# Side-chain swaps in a minibinder against a TIGR01244 family phosphatase

The starting design is a 65-residue minibinder that rests its first and third helices against a TIGR01244 family phosphatase from Gammaproteobacteria.

Target sequence: METFRHLTSGLAVAAQLQPADMARAAADGFTKVVNNRPDDEEAGQPHSSVMRDAAEAAGLEYEYLPVIAGNLTDDNVLEFDQLLRASNGPVLMFCRSGTRCTHLWALQQAWTRQQPLECIVAAAAQAGYDIQALIPRMHRR

Starting design: QIESEDDEIIVFIYIDVIKHMYSKGVSLELIKEMIKLLILFIKTGDEKYLDEIEKKIEEYMKSFD

Here is the predicted structure of the unmutated complex.
């Protein structure tokens, strides 16, 4: 059973979910699931379409926003920012380990000046993610 | 040559990241490459050297995925 790791009161990240996790996400009050993991990254990985069907069956909105490992782009961050602005409730994001989800969130927060960089880093650390190497990119934009 | 306070702050940020990566056991070869690129940025002010450092940082971070 995957842990939902809260970065804010309205946003959490997780490692690879399974279809059965969608009912739990809905019960916890999430309204949207964002899949940041490209299809076919690992054998046995649930396809995005399977995850979408499970999310929608649980009453959740579902977005597929793949982030290539080692190539998190500025466009990924812009698309994620647009997604957040269109969201009407708590959001759950997942990838393989939750790391790409956390980086995407951290860059969105930093580039839209939602909070000081030290607060972003501390929230990630409290959720279990060391994003210290991301700080230069958070600062440069 | 870098001239602004913002460029000086950026240099310190990269130094802190290099120290962090060193503490995590990253190879001395990679650390030396990043330091060399940072020195080139300091001397020229050309942000292409920071872009090269960022590519190395991204490769490092991929290992945590």
């Amino acid at each position: 059973m995957e842990t939902f790791r809260h970065l804010t009161s309205g946003l959490a990240v997780a490692a690879q979910l399974q279809p059965a996790d969608m009912a739990r996400a809905a019960a916890d009050g999430f309204t949207k699931v964002v899949n940041n993991r490209p299809d076919d990254e690992e054998a046995g990985q649930p396809h995005s379409s399977v995850m979408r069907d499970a999310a929608e069956a649980a009453g959740l909105e579902y977005e597929y926003l793949p982030v290539i490992a080692g190539n998190l782009t500025d466009d990924n961050v812009l698309e994620f920012d647009q997604l957040l602005r269109a969201s009407n409730g708590p959001v759950l994001m997942f990838c393989r380990s939750g790391t790409r989800c956390t980086h995407l969130w951290a860059l969105q927060q930093a580039w839209t000046r939602q909070q000081p960089l030290e607060c972003i880093v501390a929230a990630a650390a409290q959720a279990g993610y060391d994003i210290q190497a991301l700080i230069p990119r958070m600062h440069r934009r | 040559q870098i001239e602004s306070e913002d460029d000086e702050i950026i240099v310190f940020i990269y130094i802190d990241v290099i120290k962090h990566m060193y503490s995590k056991g990253v190879s001395l070869e990679l650390i030396k490459e990043m330091i060399k690129l940072l020195i080139l940025f300091i001397k020229t002010g050309d942000e292409k050297y920071l872009d090269e450092i960022e590519k190395k940082i991204e490769e490092y971070m991929k290992s945590f995925d």

Binder helix 1 lies along the target's Asp130 to Arg140 stretch. Helix 3 runs from target Arg140 past Ala133 to the Ala69 to Leu72 loop, and the binder's terminal Asp65 reaches target Arg96 and Arg100.

All structures and binding effects here are computed estimates, untested by experiment. Each step makes one or more swaps in the current lead, the best design so far.

## 1. K24M+F64W

With the starting design as the baseline, K24M+F64W lowers predicted affinity. Binder position 24 only grazes target Asp130 as either residue. Trp64 keeps the phenylalanine's faint contact with target Ser97 and Thr99 and also brushes Asp130. These marginal contacts do not explain the loss, and neither swap can be singled out.

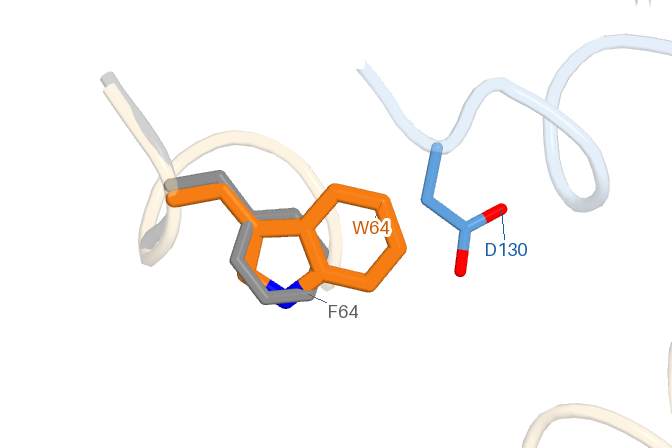
F64W near target Asp130, with the old side chain gray, the new one orange and target residues blue. In every panel, a dashed line is a polar contact in that particular model; only those that persist from model to model count as bonds in the text.

## 2. E47S

The model suggests that E47S leaves affinity about where it was. Serine gives up the salt bridge from binder helix 3 to target Arg140. Binder Tyr14 gains a hydrogen bond to that arginine, while Ile10 loses its packing against target His139. The bridge appears dispensable, and the lead stays unchanged.

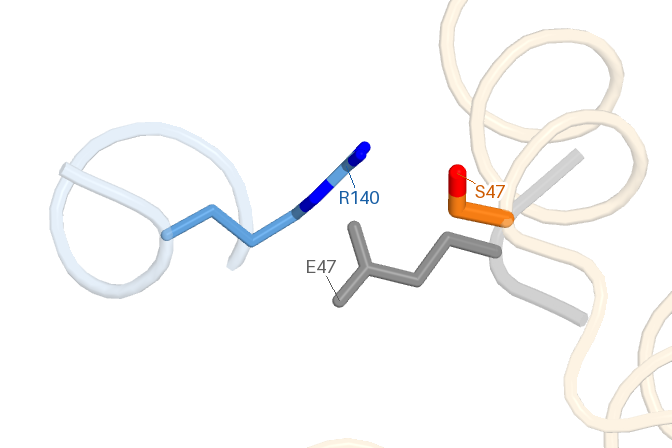
E47S beside target Arg140.

## 3. E47D

Predicted affinity for E47D comes out essentially flat. Aspartate keeps the charge but is a carbon shorter, and it hardly reaches target Arg140. As with serine, losing this bridge seems to cost little, perhaps because binder Asp51 also pairs with the arginine.

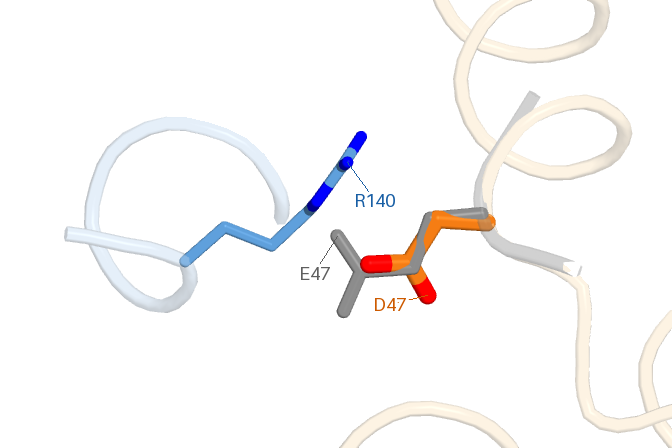
E47D beside target Arg140.

## 4. L50H+D51E

Per the model, binding after L50H+D51E moves downward. Binder Leu50 packs against target Arg140 and Asp51 forms a salt bridge with it, whereas His50 only skims it and Glu51 makes no lasting target contact. The Glu47 bridge also goes, as does the hydrogen bond from binder Glu58 to the target's Leu72 backbone. A looser hold on Arg140 is a plausible cause, though the swaps cannot be separated.

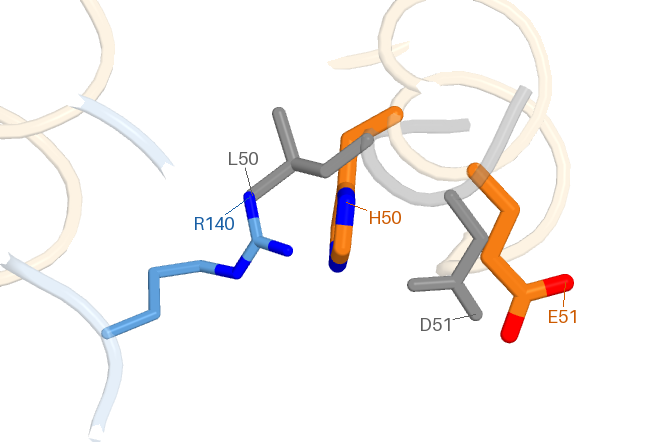
L50H+D51E around target Arg140.

## 5. I9K

In terms of predicted binding, I9K puts the binder roughly on par with the current lead. Ile9 of binder helix 1 only brushes target His139, and lysine makes no stable contact, so there is probably little to lose here.

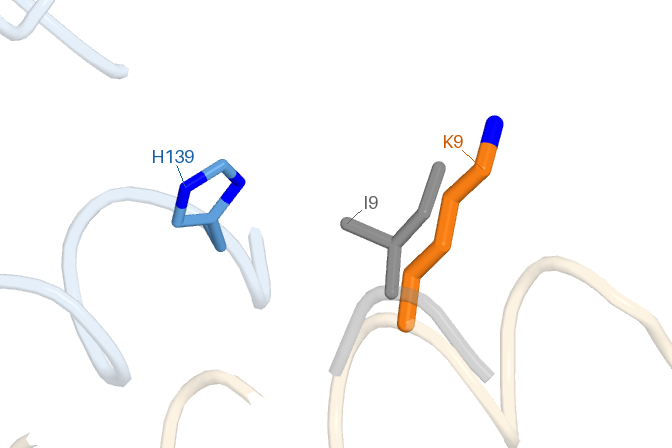
I9K near target His139.

## 6. I57K

Against the current lead, I57K sharply lowers predicted affinity. Binder Ile57 packs against target Ala133, while lysine hydrogen-bonds to that residue's backbone. Binder Ile10 gains contact with target Pro136, but Met61 loses target His103 and Leu134, and Glu58 loses its bond to Leu72. A charged side chain on this nonpolar patch likely unsettles the neighboring part of helix 3.

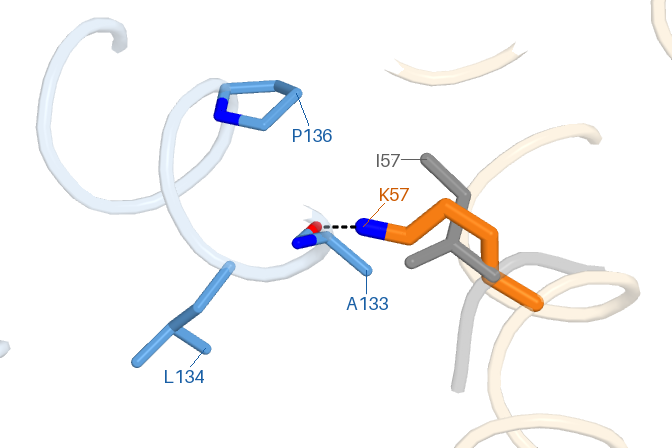
I57K with target Ala133, Leu134 and Pro136.

## 7. F64N

The model suggests that F64N leaves affinity near its previous level. The ring's light contact with target Ser97 and Thr99 disappears, and binder Asp65 stops packing against target Arg100. An aromatic side chain seems unnecessary at this edge.

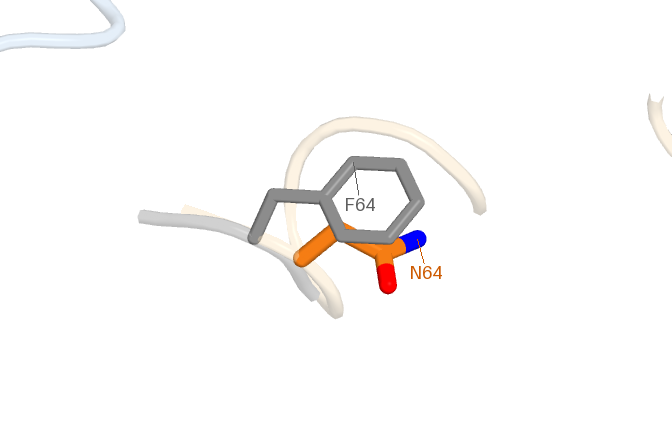
F64N, with no target residue close enough to be drawn.

## 8. E54S

E54S registers as roughly neutral for predicted affinity. Binder Glu54 lightly touches target Pro136, Arg137 and Arg140, and serine retains only the last. The bond from binder Glu58 to target Leu72 is lost as well, so that loss alone need not be costly.

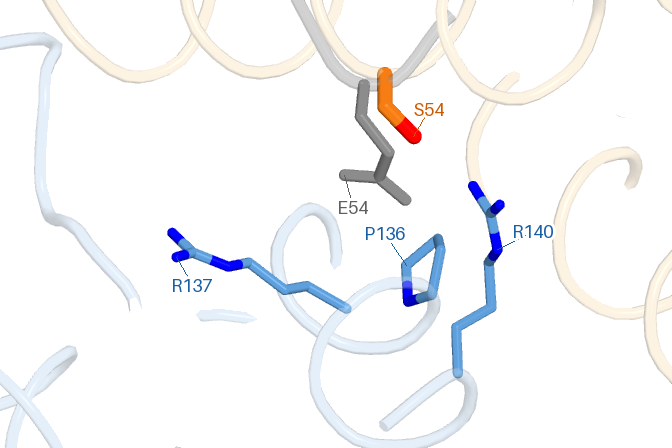
E54S with target Pro136, Arg137 and Arg140.

## 9. Y14D

Per the model, binding after Y14D drops steeply. Tyr14 of binder helix 1 lies against target Pro136 and Arg140, and with aspartate the binder can no longer be placed reliably. An acid might seem a good partner for arginine, but the broad ring surface is probably what this site needs.

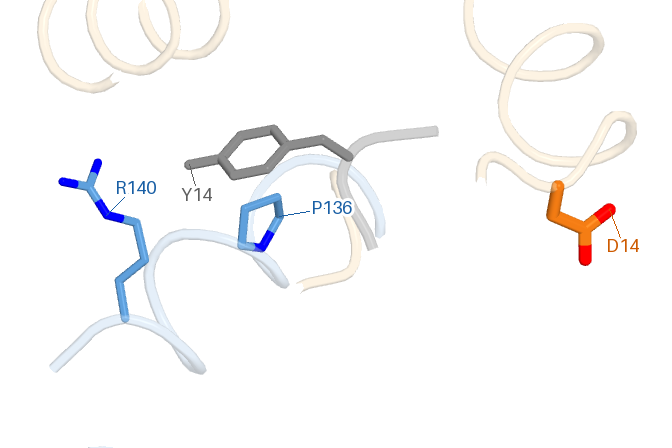
Y14D laid onto the earlier design's pose, with target Pro136 and Arg140.

## 10. H20Y

For binding the target, H20Y is expected to make the binder superior to the current lead. Like histidine, Tyr20 on binder helix 1 hydrogen-bonds to target Asp130 and rests against Gln132, but it also packs against Asp130. Binder Glu54 settles against target Arg137 too. The larger ring plausibly covers more surface while preserving the polar contact. This design becomes the current lead.

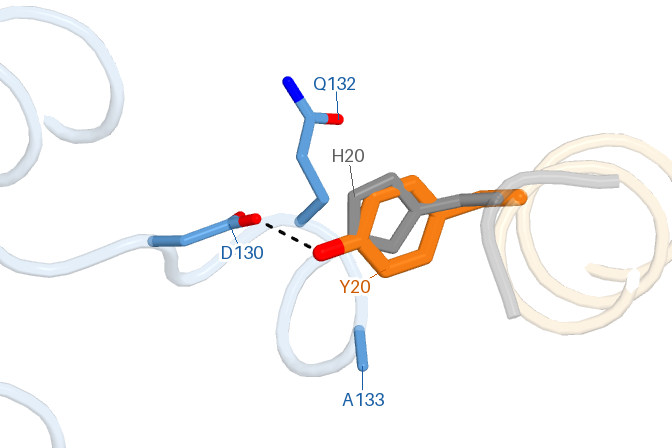
H20Y with target Asp130, Gln132 and Ala133.

## 11. D65N

With the new lead as the baseline, D65N reduces predicted affinity. Binder Asp65 forms a salt bridge with target Arg100 and hydrogen bonds to Arg96 and Ser97. Asparagine loses the bridge, though it bonds to Arg96 and Ser97 through backbone contacts and packs against Ala69 and Arg100. Binder Phe64 gains a backbone hydrogen bond to target Thr99. These contacts leave the cause uncertain.

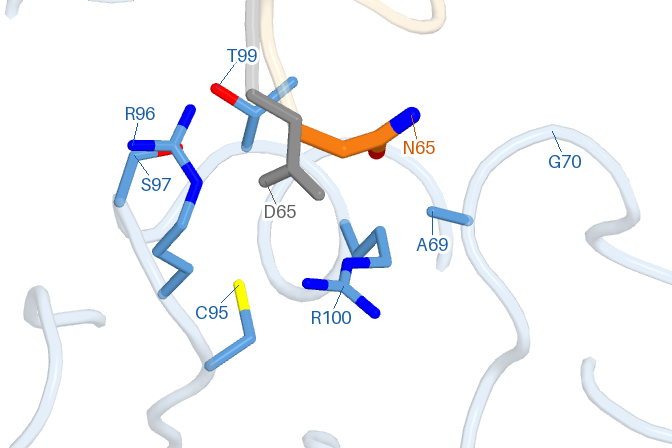
D65N among target Ala69, Arg96, Ser97 and Arg100.

## 12. D65S

The model suggests that D65S leaves affinity much as it was. Serine keeps only the packing against target Arg100, and the bond from binder Phe64 to target Thr99 appears again. Since serine also lacks the salt bridge, lost charge alone cannot explain the asparagine result. The lead keeps Asp65.

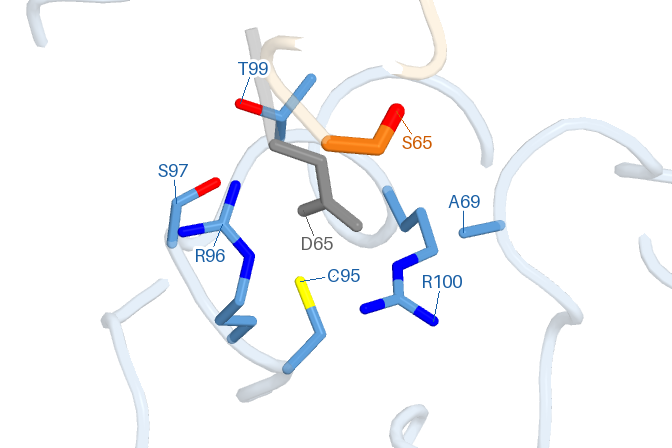
D65S among target Arg96, Ser97 and Arg100.

## 13. E58Q

Predicted affinity goes up with E58Q. Both side chains at this position on binder helix 3 pack against target Gly70 and Asn71 and hydrogen-bond to the Asn71 and Leu72 backbone. Binder Ile10 gains packing against target Arg140, and Phe64 bonds to target Thr99. A neutral amide, which can both donate and accept hydrogen bonds, may suit this loop better than a charge. The swap is carried forward.

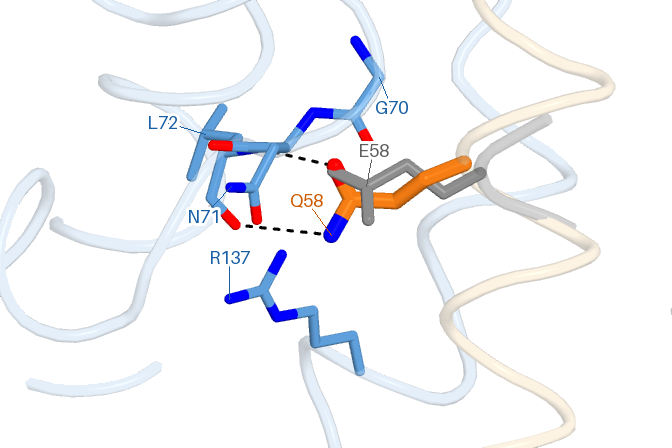
E58Q with target Gly70, Asn71, Leu72 and Arg137.

## 14. L50F+D65K

Per the model, binding after L50F+D65K falls a long way, and no dependable pose emerges. Phenylalanine may crowd target Arg140 where binder Leu50 fits, while lysine puts a positive charge where Asp65 pairs with target Arg100. Either swap, or both, could be responsible.

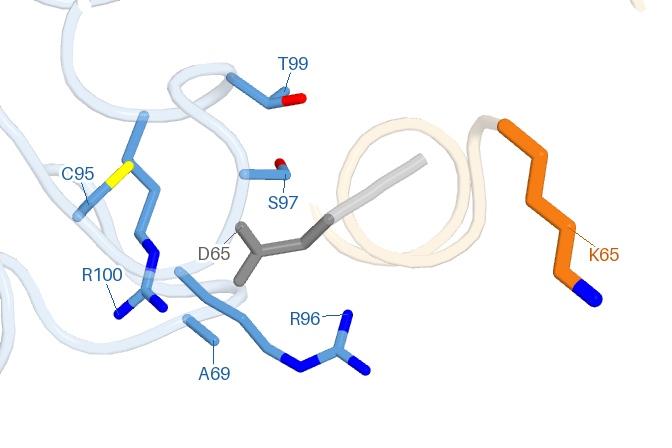
D65K laid onto the earlier design's pose, near target Arg96, Ser97 and Arg100.

## 15. L50A

In predicted binding, L50A makes the binder far inferior to the current lead. Alanine scarcely reaches target Arg140, and binder Tyr14 loses its packing there too, although Ile10 gains contact with target Pro136. Leucine likely supports both the arginine's aliphatic stem and the tyrosine's contact with it.

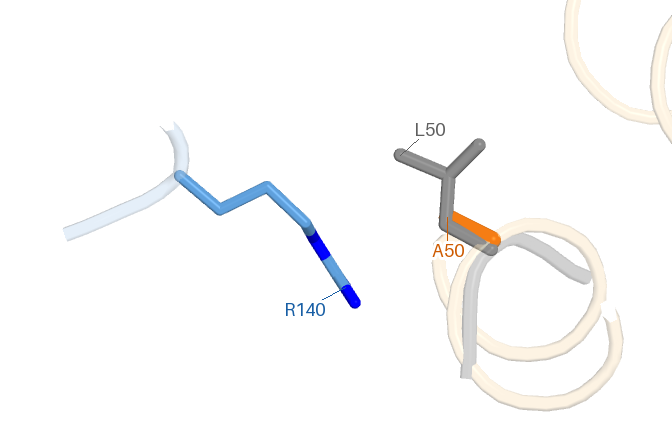
L50A beside target Arg140.

## 16. I10L+V17T

Measured against the current lead in the model, I10L+V17T raises affinity. On binder helix 1, Leu10 meets target Arg140 as isoleucine does, and Thr17 takes over valine's packing against target Ala133 and Pro136. Both swaps roughly preserve size, and the unchanged contacts do not reveal which one helps or why. Both enter the current lead.

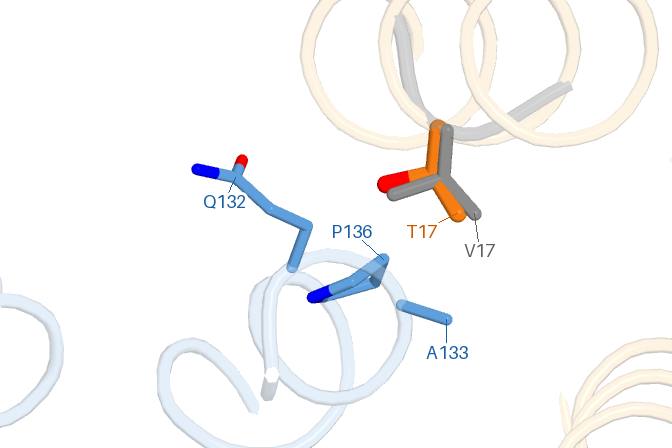
V17T with target Gln132, Ala133 and Pro136.

## 17. L50D

The model suggests that L50D leaves affinity lower than before. Aspartate replaces leucine's packing with a salt bridge to target Arg140, but binder Tyr14 and Glu47 lose their hold on that arginine, and Gln58 stops packing against target Leu72. Binder Ile9 and Leu10 gain contact with target His139, and Leu10 with Pro136. The charge pair may explain why the loss is smaller than with alanine, yet it does not seem to replace leucine's nonpolar bulk.

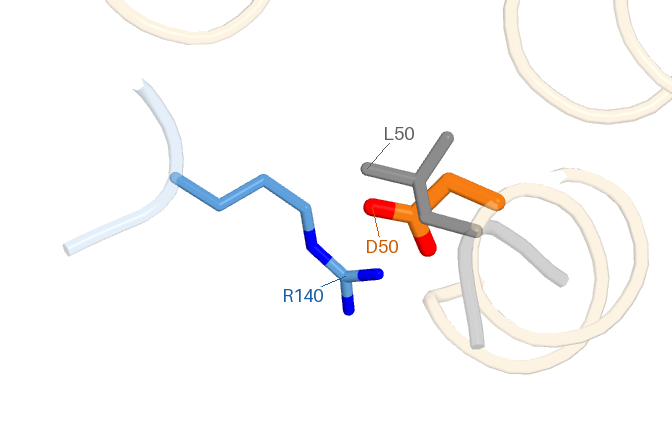
L50D beside target Arg140.

## 18. K62R

K62R reads as about level in predicted affinity. Both long, basic side chains on binder helix 3 lie against target Ala69 and Gly70. A close approach between the like charges of binder Asp65 and target Glu41 disappears without evident benefit, and the lead keeps Lys62.

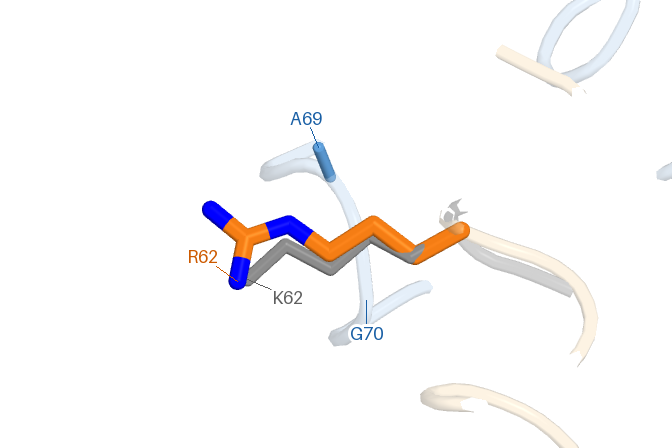
K62R with target Ala69 and Gly70.

## The final design

The best design overall comes from step 16 and carries I10L+V17T+H20Y+E58Q. Its predicted binding is far better than the starting design's, and its interface is modeled with confidence.

Final design: QIESEDDEILVFIYIDTIKYMYSKGVSLELIKEMIKLLILFIKTGDEKYLDEIEKKIQEYMKSFD

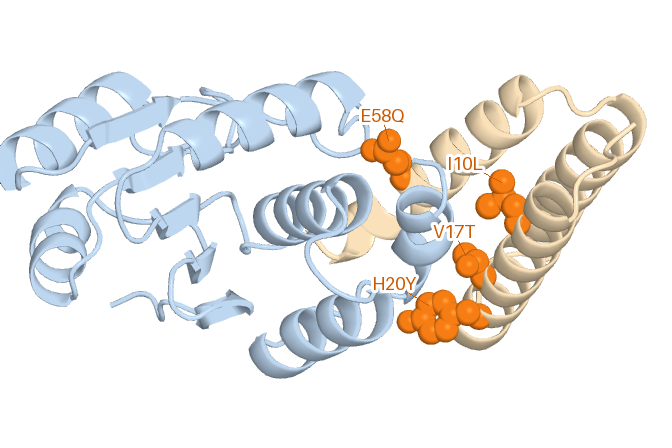
The final complex, with the target pale blue, the binder pale orange and side chains that differ from the start as orange spheres.

## What this target wants

The predictions favor nonpolar packing along the target's Ala133 to Arg140 surface. Binder position 14 appears to need a broad ring, position 50 a medium aliphatic side chain such as leucine, and position 57 a hydrophobic one such as isoleucine. Ile13, Tyr60 and Met61 complete this surface and Asp51 pairs with target Arg140, though none of these four is varied alone.

Around that core, the models prefer tyrosine at binder position 20 against target Asp130, glutamine at 58 against the Asn71 and Leu72 backbone, and Leu10 together with Thr17. Binder positions 9, 47, 54, 62 and 64 tolerate the single swaps tried, and position 65 accepts aspartate or serine more readily than asparagine.

The predictions argue against shrinking Leu50 or placing charges at binder positions 14, 50 or 57, even where a new salt bridge or hydrogen bond forms.